Target, an Hpt domain-containing protein from Limnobacter (possibly a single domain of it): MLYDPTEALTRIDNDLELLKMLIGVYLNERETYAHRLTKAYSAADWVELGNAAHNVKGASATIGLEMVREIAETLEKTCRTAPNVPSDKDIQSFQFLYEKLMDRLKQCESAMNQWLSGH

Starting binder, a nanobody (VHH): QVQLVESGGGSVQAGGSLRLSCAASGVDLSNVIMGWFRQAPGKQREFVAAILWSRGSTYYADSVKGRFTITRDNAKNTMYLQMDSLKPEDTAVYYCNADELGTAFIESEYWGQGTQVTVSS

Modelled complex:
């Protein structure tokens, strides 16, 4: 799975050391992102799940981590457009997107570490 | 109202040391990364060092690793940059920044006014 931060690097005036720092922060915070998502999901707190997804979307966008950003955005929107009492289909969508996002959070570590080692 | 106030700049001979401080007020630092940036004449501002406030994790540009140390004092809402083994190339205005996680200092709301560091050979 590829990580290509070219566009993100352009947005910060090609400050490579700043990008490396931001990737490092993301990697250090990854378990915190995962914990917040899991806590919200396990509690069936769909509003909080949407808020947690929003946070991951923003952090991922910052470093150009598109493979995580896009799933986080979809989960955020799905949670925020659902009715106050979600249907069984709504809940199945939350589960599917939550699991996919958690899987992408696990997969992105090796791609980012490989990018760091080559730069 | 958020304020970041730098201090500790000055002139020093090469090989010397300085300690910069950045005191933050009017902001909750619990979800913030605080950083030092510098700008030499005719150059773009560049990243120097950062500290993730909640965890104390530190990050350094390659050019300063081993010479600069960033620390924090939670009780005083103050970040420090200890600068040892200073070189003429470290001459710059040093800026403190506070940024909420996820904004990449692109949309950072809070910059100090800067403090001059001059290293003479």
């Amino acid at each position: 799975m590829l990580y290509d931060p070219t566009e993100a690097l352009t947005r910060i005036d090609n400050d490579l050391e700043l990008l490396k720092m931001l990737i490092g922060v993301y990697l250090n915070e990854r378990e915190t992102y995962a914990h917040r998502l899991t806590k919200a999901y396990s509690a069936a707190d769909w509003v909080e799940l949407g808020n947690a997804a929003h946070n991951v979307k923003g952090a991922s966008a910052t470093i150009g981590l598109e493979m995580v950003r896009e799933i986080a955005e979809t989960l955020e929107k799905t949670c925020r457009t659902a009715p106050n009492v979600p249907s069984d289909k709504d809940i199945q969508s939350f589960q599917f997107l939550y699991e996919k996002l958690m899987d992408r959070l696990k997969q992105c570590e090796s791609a980012m570490n490989q990018w760091l080692s080559g730069h | 109202q958020v304020q970041l106030v730098e201090s500790g700049g000055g002139s020093v001979q090469a090989g010397g040391s300085l300690r910069l401080s950045c005191a933050a007020s009017g902001v909750d630092l619990s979800n913030v990364i605080m950083g030092w940036f510098r700008q030499a004449p005719g150059k773009q501002r560049e990243f120097v060092a950062a500290i993730l406030w909640s965890r104390g994790s530190t990050y350094y540009a390659d050019s300063v690793k081993g010479r600069f140390t960033i620390t924090r004092d939670n009780a005083k809402n103050t970040m420090y940059l200890q600068m040892d083994s200073l070189k003429p190339e470290d001459t710059a205005v040093y800026y403190c920044n506070a940024d909420e996680l996820g904004t990449a200092f692109i949309e950072s709301e809070y910059w100090g006014q800067g403090t001059q560091v001059t290293v003479s050979s």

The site was a mostly helical face of the target, where hydrophobic L18, M21, L22 and V25 lay among polar D15, E17, N28 and E29, with T62 nearby. The starting binder covered it with its three CDR loops and framework residues F37, F47, A61 and D62. Nanobody numbering is sequential, and all mutations were in the binder. All structures and binding effects here were computed, not measured.

## Trial 1

The mutations were I33->W/S57->N/A104->R. I33 in CDR1 had packed on target M21, S57 in CDR2 had grazed target N28, and A104 in CDR3 had rested on target T62. The complex was predicted to form far less readily, and the mutations were dropped. No reliable pose emerged. Larger side chains may have crowded the interface, but their effects could not be separated.

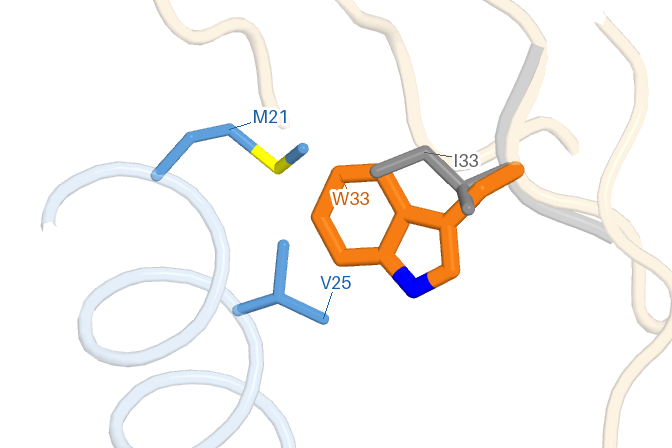
I33->W laid onto the parent's pose near target M21 and V25, with the old side chain gray, the new one orange and target residues blue. Here and below, any dashes link polar atoms that lie close in one sampled model; some don't hold up in repeat predictions, and the text doesn't count them.

## Trial 2

V32->Y changed a CDR1 residue with no stable target contact. When it was introduced, the modelled complex was about as tight as before, and the parent sequence stayed. The tyrosine did not engage the target either, which probably explained the indifference.

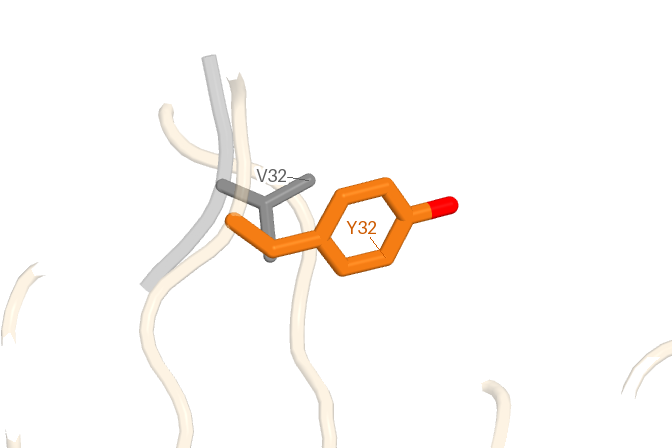
V32->Y, with no target residue close enough to draw.

## Trial 3

I33->P replaced the CDR1 isoleucine lying against target M21. With it, the binder's predicted hold loosened greatly, and it was discarded. The variant could not be placed with confidence. Proline has less reach and restricts the backbone, so it may have both lost the packing and distorted CDR1.

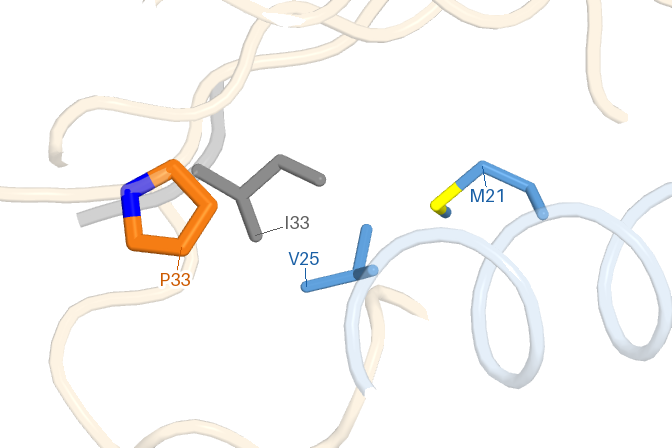
I33->P laid onto the parent's pose, with target M21 and V25.

## Trial 4

In Y59->M/L101->I/G102->S, CDR2 residue Y59 had packed on target M21, G24 and V25 and hydrogen-bonded to N28. In CDR3, L101 had brushed target V25 and E29, and G102 target G58, A59 and T62. The variant was expected to associate far less readily and was not kept. Its pose was uncertain. Methionine lacks tyrosine's flat ring and hydroxyl, a plausible cost, though no single mutation could be blamed.

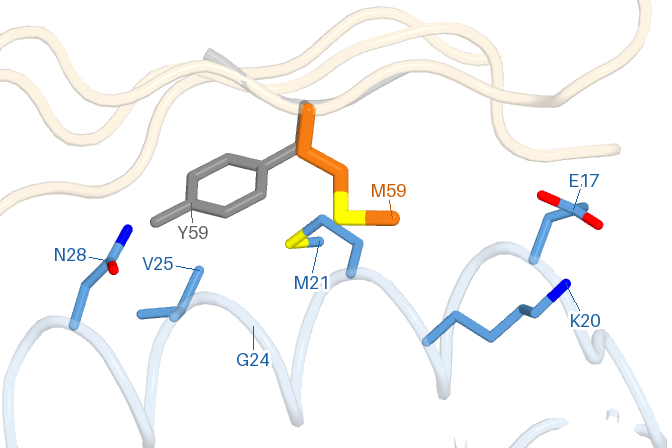
Y59->M laid onto the parent's pose, with target E17, K20, M21, G24, V25 and N28.

## Trial 5

The mutations were V32->Y/L52->P/D99->F. L52 in CDR2 had packed on target E29, while V32 and CDR3 residue D99 had no lasting contacts. With all three introduced, the predicted complex was tighter, and this became the parent sequence.

F99 packed on target M21 and L22, while Y32 and P52 made no stable contact. Binder Y59 gained hydrogen bonds to the backbone of target G24 and V25, binder L101 reached target Y26, and binder F105 left target M21. Replacing a charge with an aromatic ring beside a hydrophobic patch plausibly helped. V32->Y had been neutral alone, but the shares of F99 and P52 were unresolved.

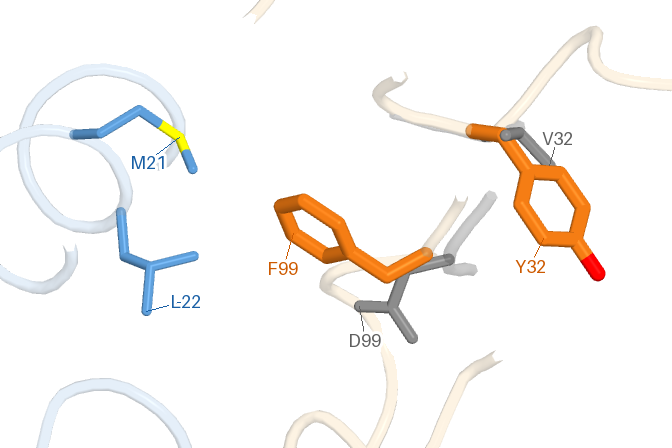
D99->F and V32->Y, with target M21 and L22.

## Trial 6

F105->V shortened a CDR3 residue that now packed on target I12. The modelled hold loosened sharply, so the phenylalanine stayed. Valine still touched target I12 and also met R11, so the contacts alone did not explain the loss. The ring may have filled space or supported the loop in a way valine could not.

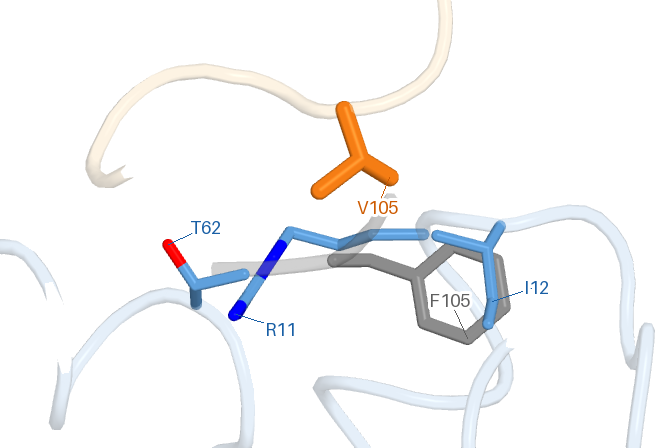
F105->V, with the parent laid onto the new pose and target R11, I12 and T62 drawn.

## Trial 7

I33->L changed the branching of the CDR1 residue, which in this parent sequence packed on target V25. The complex was predicted to form less readily, and the mutation was dropped. Leucine touched both target M21 and V25, but binder F99 lost target M21 and L22, and binder L101 lost target Y26. Its different shape seemed to gain a contact at the expense of CDR3 packing.

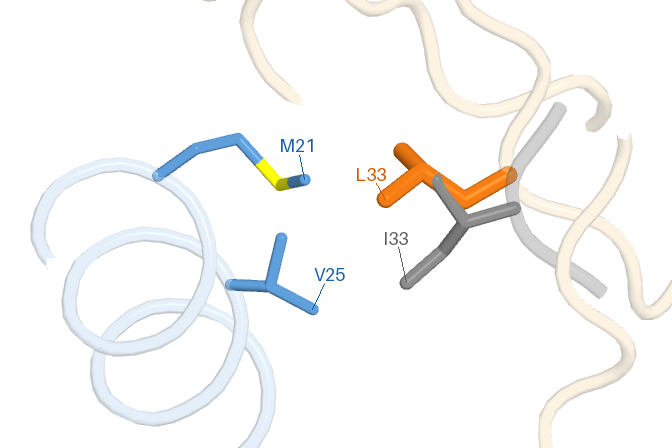
I33->L, with target M21 and V25.

## Trial 8

In Y59->G/F105->L, Y59 had packed on target M21, G24 and V25, with hydrogen bonds to N28 and the G24 and V25 backbone. F105 had lain on target I12. When the pair was introduced, the computed complex was much weaker, and neither was kept. G59 made no stable contact, L105 only grazed target T62, and binder F47 lost its backbone hydrogen bond to target D15. Losing either ring could have been costly.

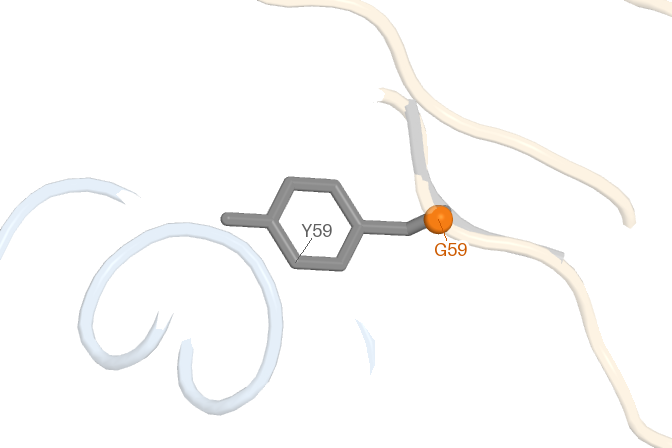
Y59->G, with the parent laid onto the new pose and no target residue close enough to draw.

## Trial 9

In R55->S/I106->G, CDR2 residue R55 had formed a salt bridge with target E29 and a hydrogen bond to T32. I106 in CDR3 no longer had a stable contact. With these mutations, the predicted hold tightened, and the variant became the parent sequence.

Neither new residue engaged the target, although binder I33 regained target M21, so the contacts explained little. Exposed salt bridges often contribute little because water competes for both charges, and glycine may have let CDR3 settle. Neither mutation was tested alone.

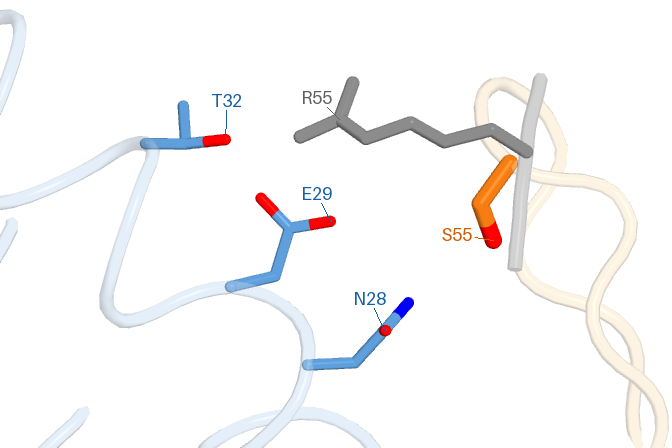
R55->S, with target N28, E29 and T32.

## Trial 10

The mutations were S55->Q/F99->H/G102->Y. S55 had no steady contact, F99 had packed on target M21 and L22, and G102 had skimmed target N55, G58 and A59. The variant was expected to associate less readily and was set aside.

Q55 reached target E29, H99 kept only L22, and Y102 packed on R11, A61 and T62, with a backbone hydrogen bond to T62. The pose shifted. Binder R45 gained a salt bridge to target D15, but binder F47 lost target D15 and L18, and binder Y59 lost target M21. Tyrosine's bulk or histidine's polarity may have unseated the central packing.

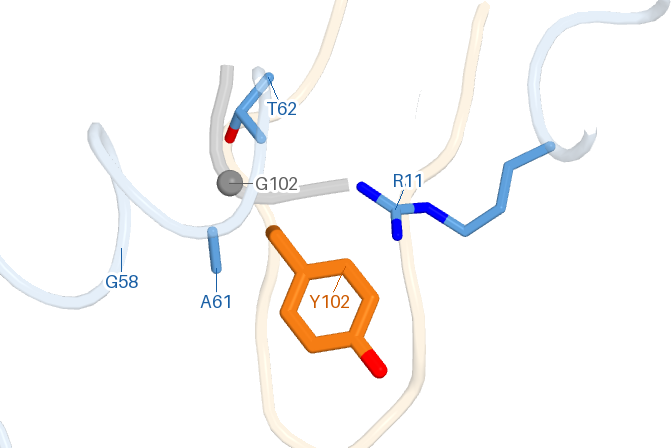
G102->Y, with the parent laid onto the new pose and target R11, G58, A61 and T62 drawn.

## Trial 11

E107->G removed a CDR3 side chain that had no stable target contact. When it was introduced, the modelled complex was far weaker, and E107 was retained. The glycine made no contact either, but the pose moved. Binder F47 lost target D15, E17 and L18, while binder F99 picked up target I12 and L18 and binder S55 hydrogen-bonded to target E29. A second glycine beside G106 may have left the loop too flexible.

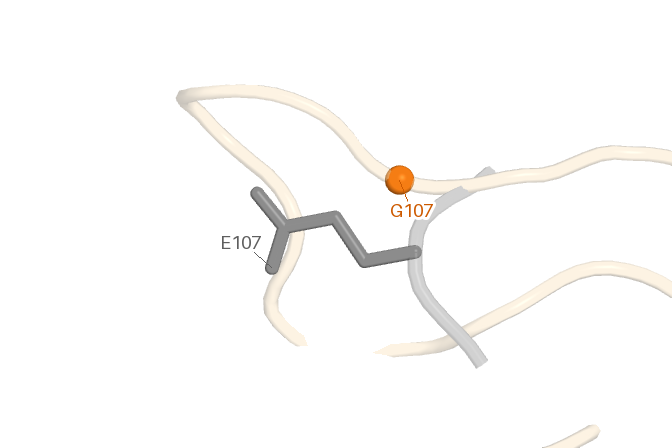
E107->G, with no target residue close enough to draw.

## Trial 12

L101->I altered a CDR3 residue that by now packed on target L22, V25, Y26, A59 and T62, with a backbone hydrogen bond to T62. The predicted hold loosened, and leucine stayed. Isoleucine lost those contacts and only grazed target Y33. Branching next to the backbone probably kept it from reaching between the helices as leucine did.

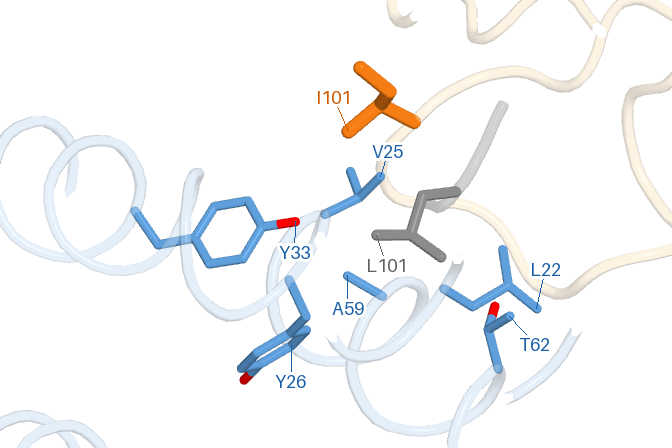
L101->I, with target L22, V25, Y26, Y33, A59 and T62.

## Trial 13

In S54->A/L101->I/T103->F, CDR2 residue S54 had brushed target E29, L101 had sat among the same target residues as before, and T103 in CDR3 had made a backbone hydrogen bond to target T62. The complex was computed to form less readily, and the set was dropped. A54 made no stable contact, I101 again only skimmed target Y33, and F103 kept the backbone bond. L101->I had been unfavorable alone and probably accounted for much of the loss.

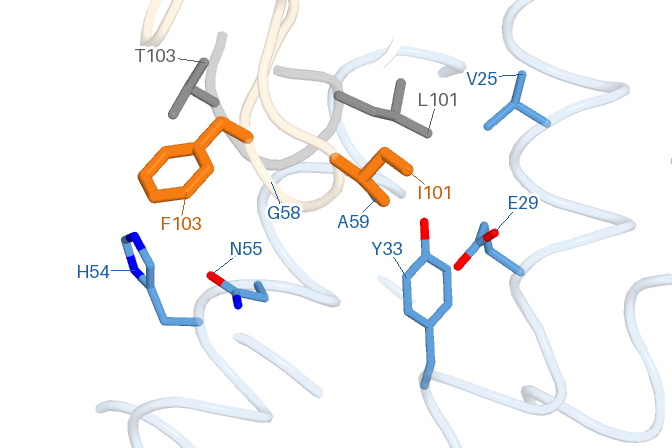
L101->I and T103->F, with target V25, E29, Y33, H54, N55, G58 and A59.

## Trial 14

D28->T changed a CDR1 residue with no lasting target contact. With threonine introduced, the predicted complex was weaker, so the parent sequence stood. T28 did not engage the target either, and the contacts offered no explanation.

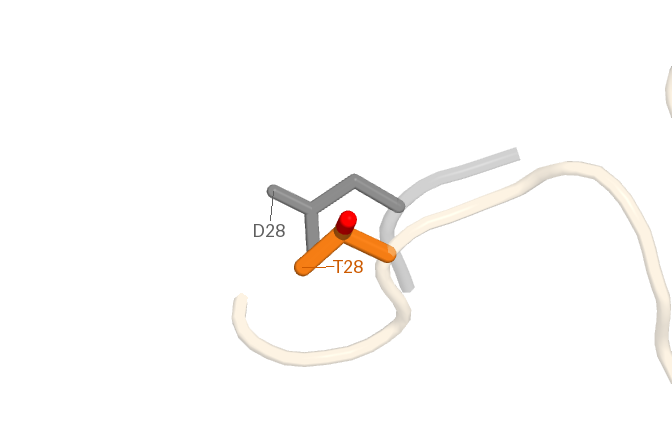
D28->T, with no target residue close enough to draw.

## Trial 15

G102->S added a small side chain where CDR3 had skimmed target N55, G58 and A59. With it, the modelled hold tightened, and the variant became the parent sequence. Serine hydrogen-bonded to target N55 and packed on N55 and G58. It seemed small enough to fit against the helix while offering asparagine a polar partner. This suggested that the loss in trial 4 had come from its companion mutations, although the parent sequence had differed then.

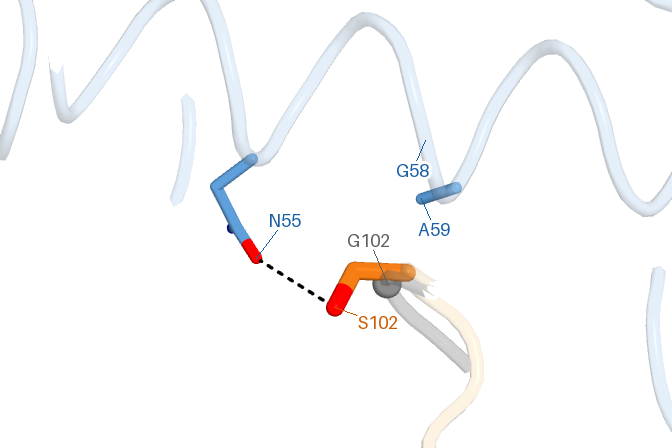
G102->S, with target N55, G58 and A59.

## Trial 16

I33->V took one carbon from the residue packed on target M21 and V25. The complex was predicted to form less readily, and isoleucine stayed. Valine barely reached either residue. Together with the leucine and proline results, this suggested that the position needed both isoleucine's length and its branching.

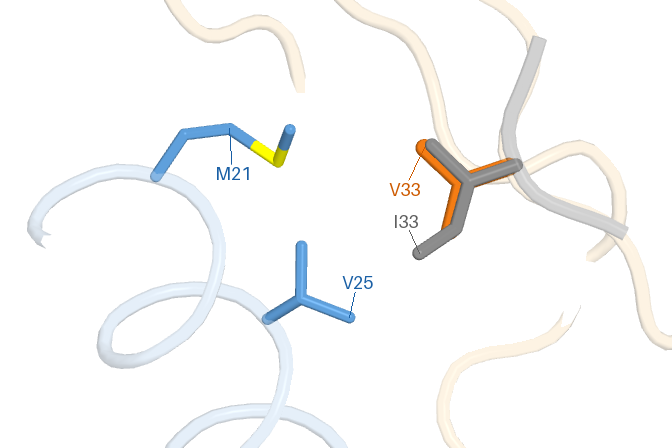
I33->V, with target M21 and V25.

## Trial 17

L101->P replaced the leucine that packed on target L22, Y26, A59 and T62 and hydrogen-bonded to T62 through its backbone. When it was introduced, the computed complex was much weaker, and it was discarded.

Proline kept only the packing on target T62, and the pose shifted. Binder Q44 and F47 lost their hydrogen bonds to target D13 and D15 respectively, despite new contacts such as a salt bridge from binder R45 to target D15. Like isoleucine, proline probably lacked leucine's reach, and its ring may also have bent the loop.

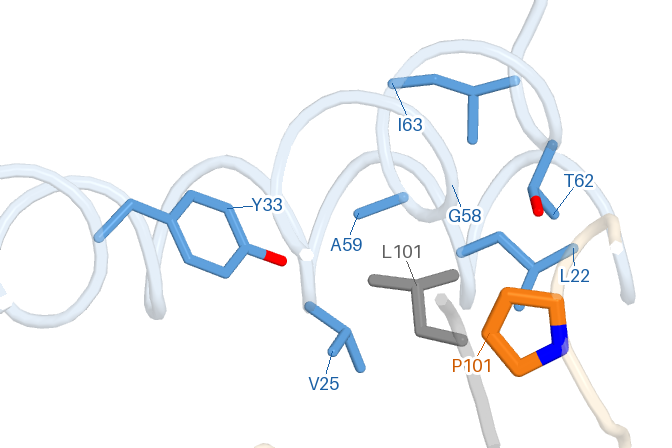
L101->P, with target L22, V25, Y33, G58, A59, T62 and I63.

## Trial 18

In S54->I/S102->G, S54 had grazed target E29, and S102 had packed on target N55 and G58 and hydrogen-bonded to N55. With the pair, the predicted hold loosened greatly, and neither was kept. No dependable pose emerged. Glycine could not make serine's side-chain bond, but earlier designs had docked with G102, so a bulky hydrophobe near target E29 probably added to the loss.

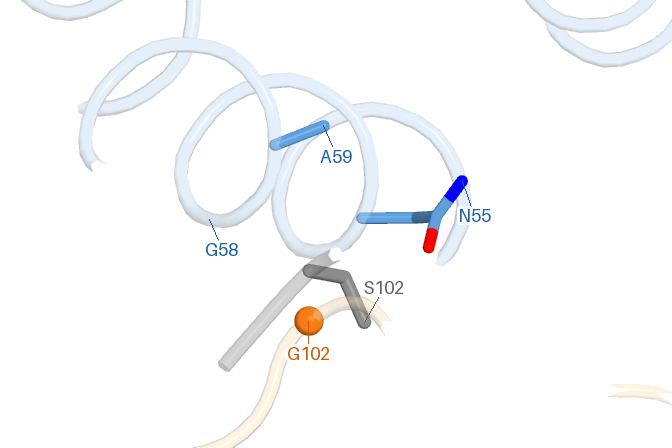
S102->G laid onto the parent's pose, with target N55, G58 and A59.

## The final design and the target's preferences

The best design came from trial 15 and carried V32->Y/L52->P/R55->S/D99->F/G102->S/I106->G. It was predicted to bind far better than the starting binder, with a confidently modelled interface.

Final binder: QVQLVESGGGSVQAGGSLRLSCAASGVDLSNYIMGWFRQAPGKQREFVAAIPWSSGSTYYADSVKGRFTITRDNAKNTMYLQMDSLKPEDTAVYYCNAFELSTAFGESEYWGQGTQVTVSS

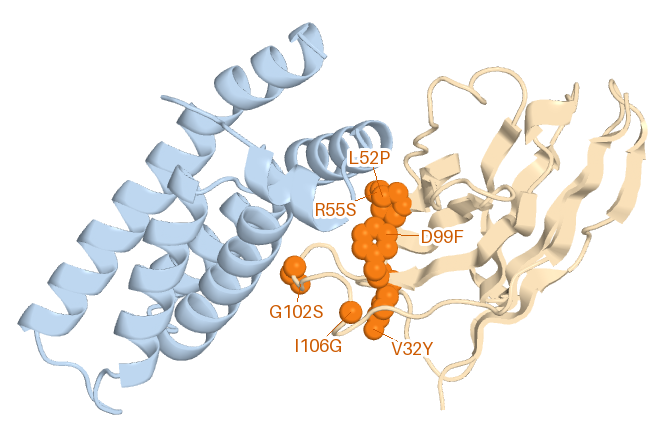
The whole final complex, with the target pale blue, the binder pale orange and side chains that differ from the start as orange spheres.

The predictions favored closely fitted hydrophobic side chains over the middle of the site. These were binder I33 on target M21 and V25, F99 on M21 and L22, L101 among L22, Y26, A59 and T62, and F105 on I12, L18 and L22. Binder Y59 added a ring against target M21, G24 and V25 and a hydrogen bond to the G24 backbone, though it was never mutated alone.

At the edge, the models favored a small polar residue at binder position 102, facing target N55, while the backbone of binder L101 and T103 bonded to target T62. The framework covered the other end, with binder F37 and F47 on target L18 and hydrogen bonds from Q44, F47 and D62 to target D13, D15 and E17 respectively. The salt bridge to target E29 appeared dispensable.

The predictions argued against even conservative swaps at binder positions 33 and 101, proline at either, a smaller side chain at 105, and changes that pulled F47 away from target D15. They also favored keeping binder D28 and E107, although neither had a stable contact with the target.